Engineer: What surface of the target does the binder cover?

Analyst: A mostly helical patch on ClpS, the ATP-dependent Clp protease adapter protein from Pseudomonadota. It mixes methionines and other nonpolar side chains with glutamates and glutamines. The structures and outcomes here are all computed, so experiments could tell a different story.

Engineer: The binder is a nanobody, numbered sequentially along its chain, as is the target.

The target sequence is: MMFPVSTTQPVRAMADKDDGSPGTPGVGIATRTRAKAKKPSMYKVLLLNDDYTPMEFVVMVLQRFFNMDIEQATQVMLHVHQQGVGVCGVFSYEVAETKVNQVMDAARQNQHPLQCTLEKA

The starting binder is: QVQLVESGGGLVQAGGSLRLSCGASGTKEKIFAMGWYRQASGKQRELVASIFDRGFTKYADSVKGRFTISRDNAKNTVYLQMNSLKPEDTAVYYCKAISIEPPYPESYWGQGTQVTVSS

Predicted complex (target, then binder):
Amino acid sequence: MMFPVSTTQPVRAMADKDDGSPGTPGVGIATRTRAKAKKPSMYKVLLLNDDYTPMEFVVMVLQRFFNMDIEQATQVMLHVHQQGVGVCGVFSYEVAETKVNQVMDAARQNQHPLQCTLEKA
Amino acid sequence: QVQLVESGGGLVQAGGSLRLSCGASGTKEKIFAMGWYRQASGKQRELVASIFDRGFTKYADSVKGRFTISRDNAKNTVYLQMNSLKPEDTAVYYCKAISIEPPYPESYWGQGTQVTVSS
């Protein structure tokens, strides 16, 4: 995983230090029911085939943003080319969204029509 | 099978230059990507530079501005021009090629050529 994963329900350390303020509220047990953190929903990052984006660009995107070596990146690129769509990785929503934005920005800066999207795994 | 033959290694003083060559031979069709990796004594093999059949290149940060990869597709040959060599560039340099014959890509490695940079 190249980027930290953020949860959608932060675990809050409430004033579990019974800290005083002027008029210290709640000297005593600040009982929070610690909800078991739910596993965040995971999202696939997908690349879509098109007739214009160079195969080499797709490989470079996979290496740069998904930390693939050239063998893995080339295999995924060929799968996208042959099957119309391919999975680049599975991430939390925030990380997946960041990956999609990175790929889309790189593609447009290089004037390629490559499409990248996410879908719930 | 694709066979890769490297040449051009040797001993050179710091600040000097070398040009590595790697020819690919065999009955395989077009080679999709070629590149150079290096392995210093006691270290893991690392990418130095790669080039695709349509000319896209990638370089390790440590060699950018000093090394240039190029390719002659008619000869299936890749070159590495190494300028401003430093002692830390000392390593065995390996050629690599990627073929994309369906359904799976195949990787091929050369035997390596020694580059030694001395003061």

What does Arg54Asp, in the binder's CDR2, do?

Analyst: Its predicted effect is negative. Arg54 lies against the target's Glu56 and forms a backbone hydrogen bond with it. The aspartate design has no reliable pose, so its contacts are unknown. The binder's Asp53 is already close to Glu56, and a further negative charge may add repulsion. The starting design remains the reference, the best so far, on which each replacement is made and judged.

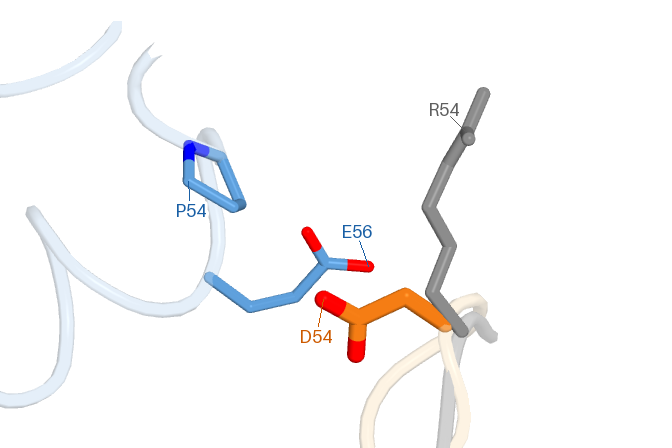
Arg54Asp is overlaid on the earlier pose near target Pro54 and Glu56, with the old side chain gray, the new one orange and target residues blue. Each close-up shows one of several predicted models, with close polar atoms joined by dashes; some don't hold up in repeat predictions, and the text doesn't count them.

Engineer: What about Phe32Leu, in CDR1?

Analyst: The prediction is negative. Phe32 nestles among the target's Met55, Glu56, Val59, Thr74 and Met77, bridging two helical stretches. With leucine, the binder cannot be placed with confidence. Leucine is also nonpolar, so I infer that the size and flat shape of the ring matter.

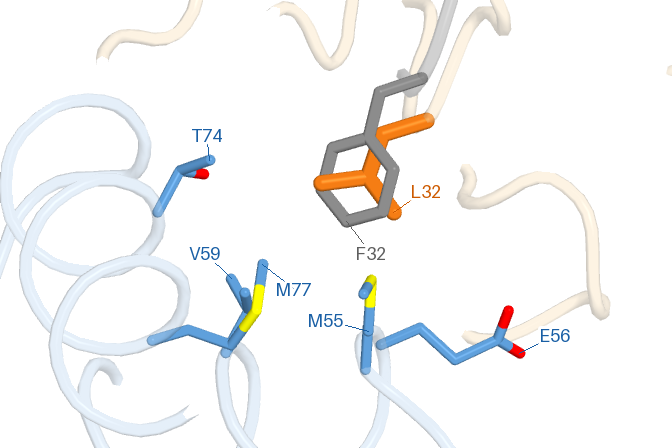
Phe32Leu is shown with target Met55, Glu56, Val59, Thr74 and Met77.

Engineer: How does Ile98Pro fare, in CDR3?

Analyst: It has a negative predicted effect. Ile98 rests on the target's Ile70 and Glu71, whereas the proline design finds no dependable position. Proline has less reach and constrains the backbone, and either could disturb this part of the loop.

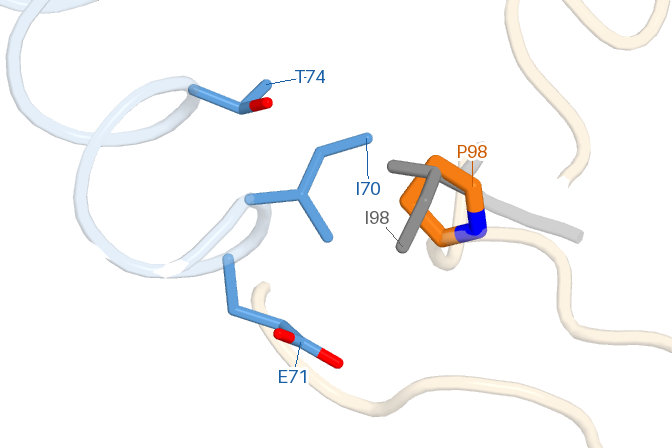
Ile98Pro is overlaid on the earlier pose beside target Ile70, Glu71 and Thr74.

Engineer: And Phe32Tyr?

Analyst: The predicted effect is negative, and the pose becomes uncertain. Tyrosine keeps the ring that sits against the target's Met55, Val59 and Met77, but adds a hydroxyl. That largely nonpolar setting may offer it neither room nor a hydrogen-bond partner.

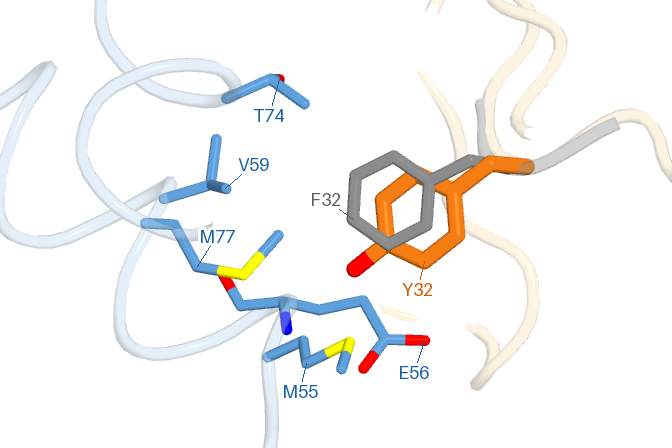
Phe32Tyr is overlaid on the earlier pose among target Met55, Glu56, Val59, Thr74 and Met77.

Engineer: What happens with Phe32Arg?

Analyst: This comes out negative in the prediction. Arginine could in principle pair with the target's Glu56, but no trustworthy pose emerges, and most of the ring's neighbors are poor company for a charge. Taken together, leucine, tyrosine and arginine suggest a site closely matched to phenylalanine, which stays.

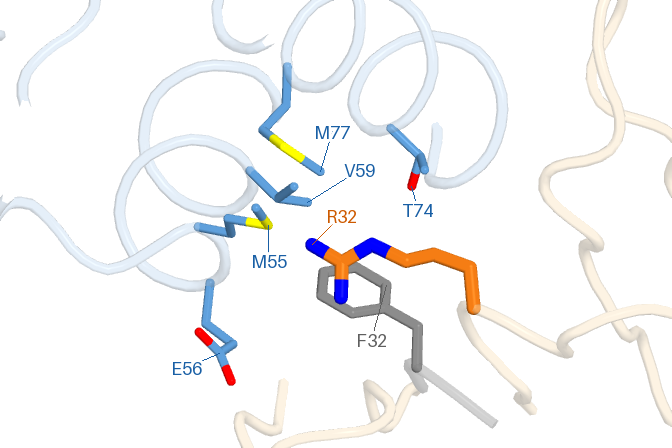
Phe32Arg appears with target Met55, Glu56, Val59, Thr74 and Met77.

Engineer: What is the result of Arg54Tyr?

Analyst: A negative predicted effect. Arginine's contact with the target's Glu56 gives way to an arrangement too uncertain to describe. Tyrosine brings no negative charge, so repulsion alone cannot explain both replacements here. Both do remove a long, positively charged side chain from an acidic spot.

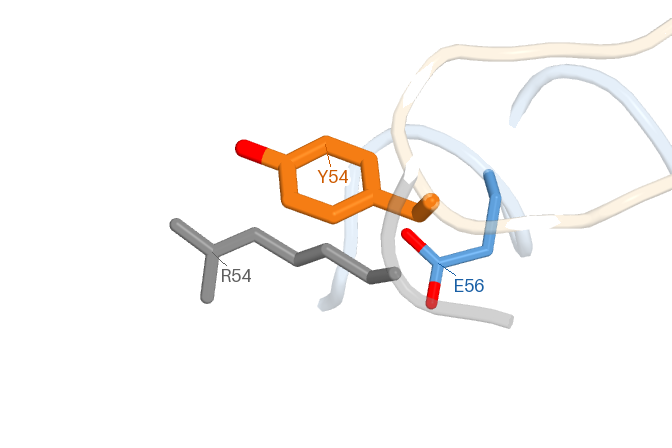
Arg54Tyr is shown next to target Glu56.

Engineer: Elsewhere in CDR2, what does Phe52Lys do?

Analyst: Its effect is predicted to be negative. Phe52 covers the target's Glu56, Val59, Met60 and Ile70, and the lysine design has no convincing pose. A likely reason is that a charged group gives up favorable contact with water when it lies against mostly nonpolar residues.

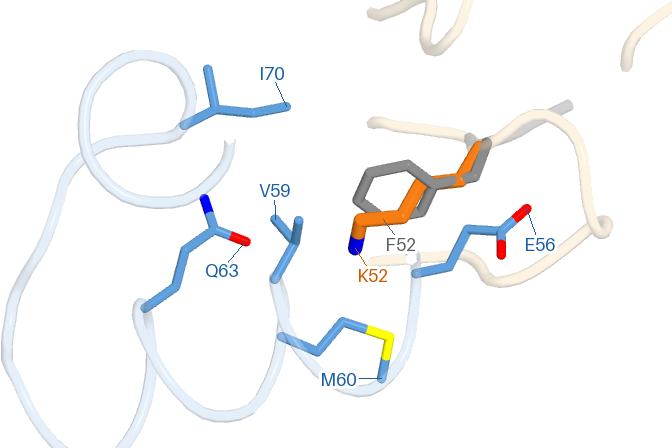
Phe52Lys is overlaid on the earlier pose with target Glu56, Val59, Met60, Gln63 and Ile70.

Engineer: How about Pro105Glu, in CDR3?

Analyst: The predicted effect is about neutral. Like the proline, glutamate lies against the target's Thr74, Gln75 and Leu78, and it adds a hydrogen bond to Gln75. Elsewhere, the binder's Arg54 gains a salt bridge with Glu56, and its Pro103 settles against Gln82. These additions bring no clear advantage, perhaps because polar groups trade away bonds to water to make them. The reference keeps Pro105.

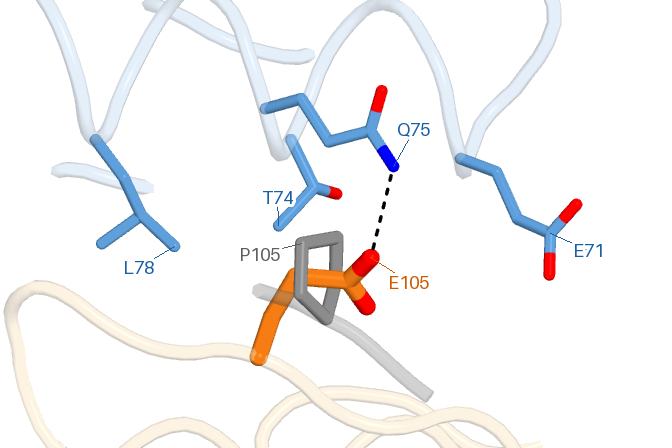
Pro105Glu is shown with target Glu71, Thr74, Gln75 and Leu78.

Engineer: And Pro103Gly, in the same loop?

Analyst: Here the predicted effect is strongly positive. In the reference, Pro103 has no lasting contact with the target, and glycine only grazes Leu78 and Gln82. So little contact hardly explains so large a gain. Glycine allows backbone angles that proline forbids, which may let CDR3 fit the helix more comfortably. This design becomes the reference.

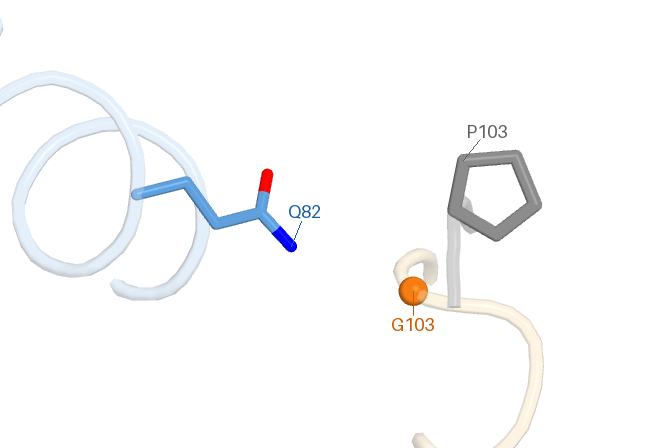
Pro103Gly is shown near target Gln82.

Engineer: What comes of Thr57Ala, in CDR2?

Analyst: The prediction is essentially unchanged. Threonine just brushes the target's Met60, and alanine makes no consistent contact. That marginal touch seems to contribute little. The replacement is not carried forward.

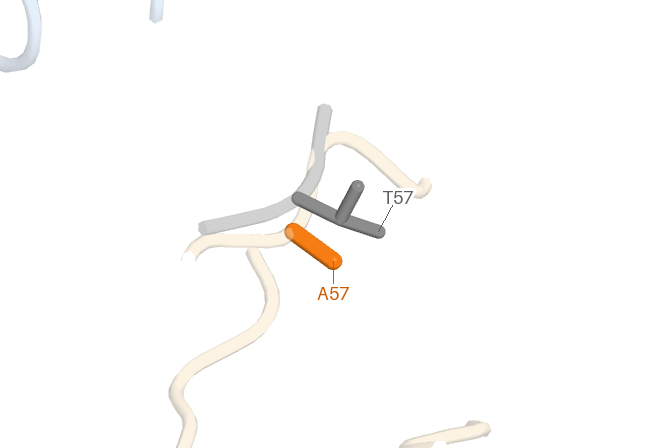
Thr57Ala is shown, with no target residue close enough to draw.

Engineer: What does Lys30Ile do in CDR1?

Analyst: It has a positive predicted effect. Neither lysine nor isoleucine stays in touch with the target, so the contacts don't explain it. An influence on the shape of the loop carrying Phe32 is possible, but that is a guess. The reference now has both Ile30 and Gly103.

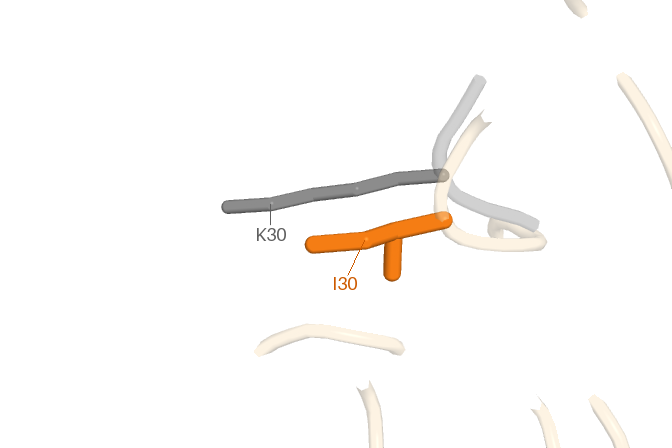
Lys30Ile is shown, with no target residue near enough to appear.

Engineer: How does Phe52Tyr compare?

Analyst: The predicted effect is strongly negative. Tyrosine still lies on the target's Glu56, Val59 and Ile70 and gains a hydrogen bond to Gln63, but it loses Met60. The hydroxyl may shift the ring into a poorer fit. As with lysine, a polar tip seems unwelcome, even when it finds a partner.

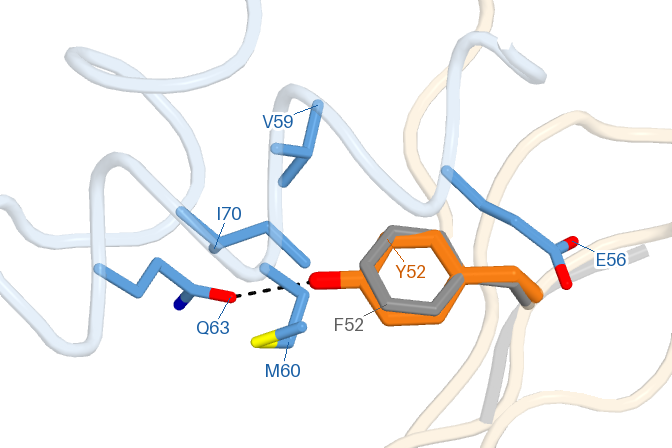
Phe52Tyr is shown with target Glu56, Val59, Met60, Gln63 and Ile70.

Engineer: And Phe52Leu?

Analyst: That is positive in the prediction. Leucine keeps the target's Glu56 and Val59 while giving up Met60 and Ile70. Around it, the binder's Ala33 now meets Ile70, and its Gly55 and Phe56 form backbone hydrogen bonds to Glu56, although Ser107 loses its hydrogen bond to Glu71.

I infer that a smaller nonpolar side chain lets the neighboring loops settle closer. Leucine and tyrosine both lose Met60, so that loss alone cannot account for tyrosine's result. Leu52 joins Ile30 and Gly103 in the reference.

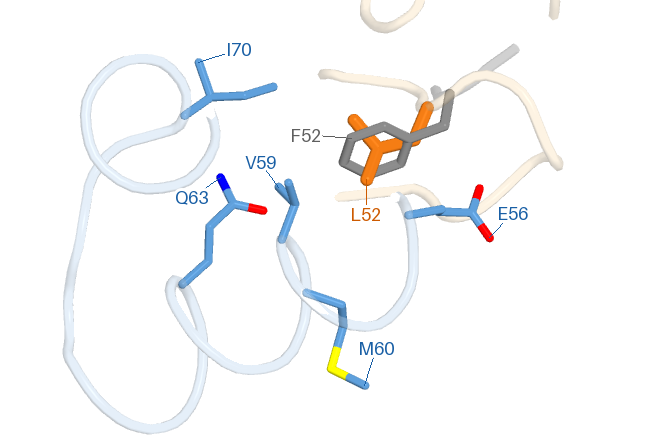
Phe52Leu is shown with target Glu56, Val59, Met60, Gln63 and Ile70.

Engineer: What does Arg54Asp do on this reference?

Analyst: The predicted effect is negative. Arg54 here leans on the target's Pro54 and Glu56 and has its backbone hydrogen bond to Glu56. Aspartate holds none of these contacts. The binder's Gly55 and Phe56 also lose their backbone bonds to Glu56, and Phe56 no longer rests on it. This stretch of CDR2 seems to let go of the glutamate, as might be expected when like charges meet.

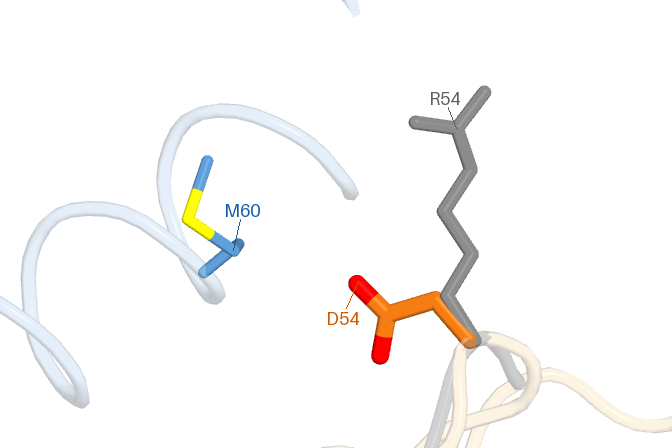
Arg54Asp is shown near target Met60, with the earlier binder overlaid on the new pose.

Engineer: What about Tyr104Arg, in CDR3?

Analyst: Its predicted effect is negative. Both side chains only skim the target's Leu78, so the contacts offer no explanation. Tyrosine may help support the loop, or a charge may be awkward beside leucine. Tyr104 stays.

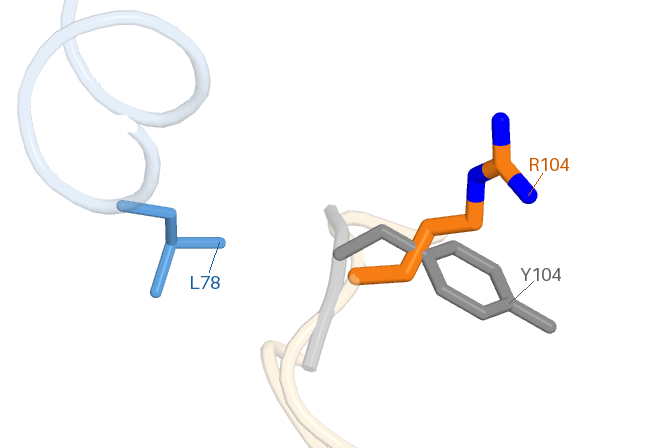
Tyr104Arg is shown beside target Leu78.

Engineer: And Ile100Leu, also in CDR3?

Analyst: The prediction is negative by a wide margin. Both residues sit against the target's Leu78, so no lost partner accounts for it. They are the same size, but isoleucine branches nearer the backbone. That shape may fit the surface better or hold the loop more firmly.

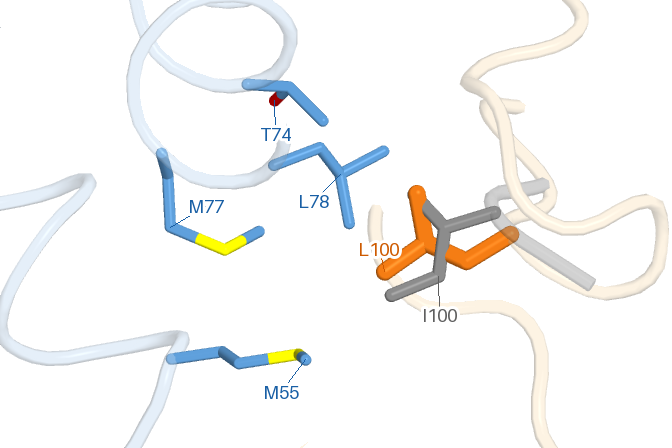
Ile100Leu is shown with target Met55, Thr74, Met77 and Leu78.

Engineer: How does Ala33Phe fare, in CDR1?

Analyst: It has a large negative predicted effect. Alanine's methyl group meets the target's Ile70, while the phenylalanine design yields no credible pose. Where a methyl already reaches the target, there is probably no space for a ring.

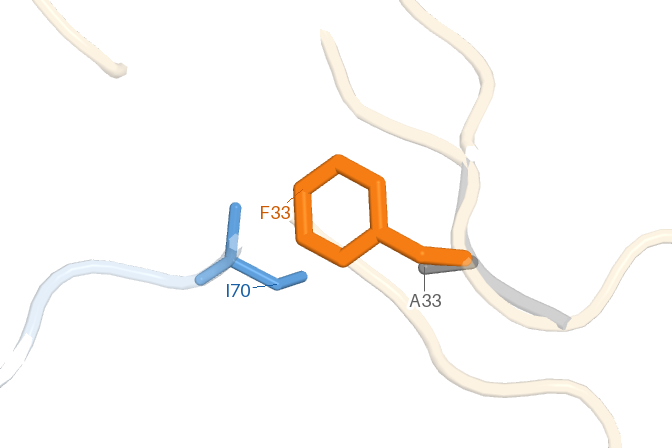
Ala33Phe is overlaid on the earlier pose next to target Ile70.

Engineer: What does Arg54Tyr do on this reference?

Analyst: The effect is predicted to be negative. Tyrosine keeps the contact and backbone hydrogen bond with the target's Glu56, but no longer lies on Pro54, and the binder's Phe56 loses its backbone bond to Glu56. More survives than with aspartate, yet both fall behind arginine in both backgrounds. Its reach and positive charge probably help seat the loop.

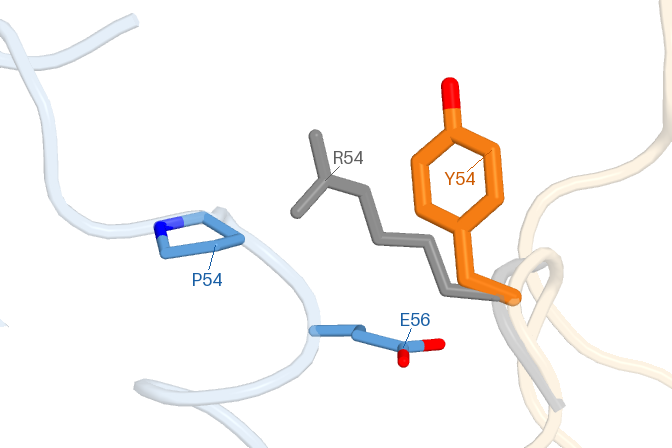
Arg54Tyr is shown with target Pro54 and Glu56.

Engineer: Which design is best overall?

Analyst: The one with Lys30Ile, Phe52Leu and Pro103Gly. Their combined predicted effect is strongly positive relative to the start, and the interface is modelled with confidence. In this complex, Gly103 also makes a backbone hydrogen bond to the target's Gln82.

Its sequence is: QVQLVESGGGLVQAGGSLRLSCGASGTKEIIFAMGWYRQASGKQRELVASILDRGFTKYADSVKGRFTISRDNAKNTVYLQMNSLKPEDTAVYYCKAISIEPGYPESYWGQGTQVTVSS

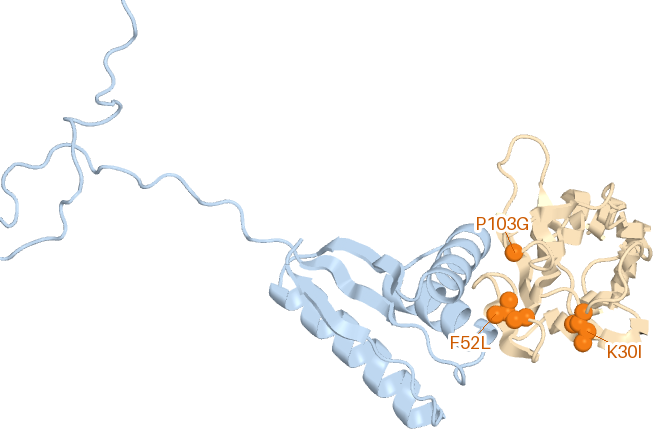
The whole final complex is shown with the target pale blue, the binder pale orange and the side chains that differ from the start as orange spheres.

Engineer: So what does this target want from a binder?

Analyst: The predictions favor closely fitted nonpolar side chains. The binder's Phe32 supplies a plain aromatic ring against the target's Met55, Val59, Thr74 and Met77. Position 52 does best with a compact leucine on Val59, and position 33 with a small residue by Ile70. In CDR3, Ile98 covers Ile70 and Glu71, and the branched Ile100 rests on Leu78. Position 105 lies along Thr74, Gln75 and Leu78, and accepts proline or glutamate.

The target's glutamates organize the polar contacts. Glu56 takes backbone hydrogen bonds from binder residues 54 to 56, with arginine preferred at 54 and the binder's Phe56 also covering Met60. Glu71 forms a salt bridge with the binder's Lys96, which no replacement tests. Glycine at 103 and isoleucine at 30 are favored too, for less certain reasons.

The predictions argue against charged or hydroxyl-bearing side chains at binder positions 32 and 52, a bulky ring at 33, aspartate or tyrosine at 54, proline at 98 or 103, and arginine at 104. Leucine is a poor substitute at 32 and 100, so on this surface they favor matching the shape of each site as well as its nonpolar character.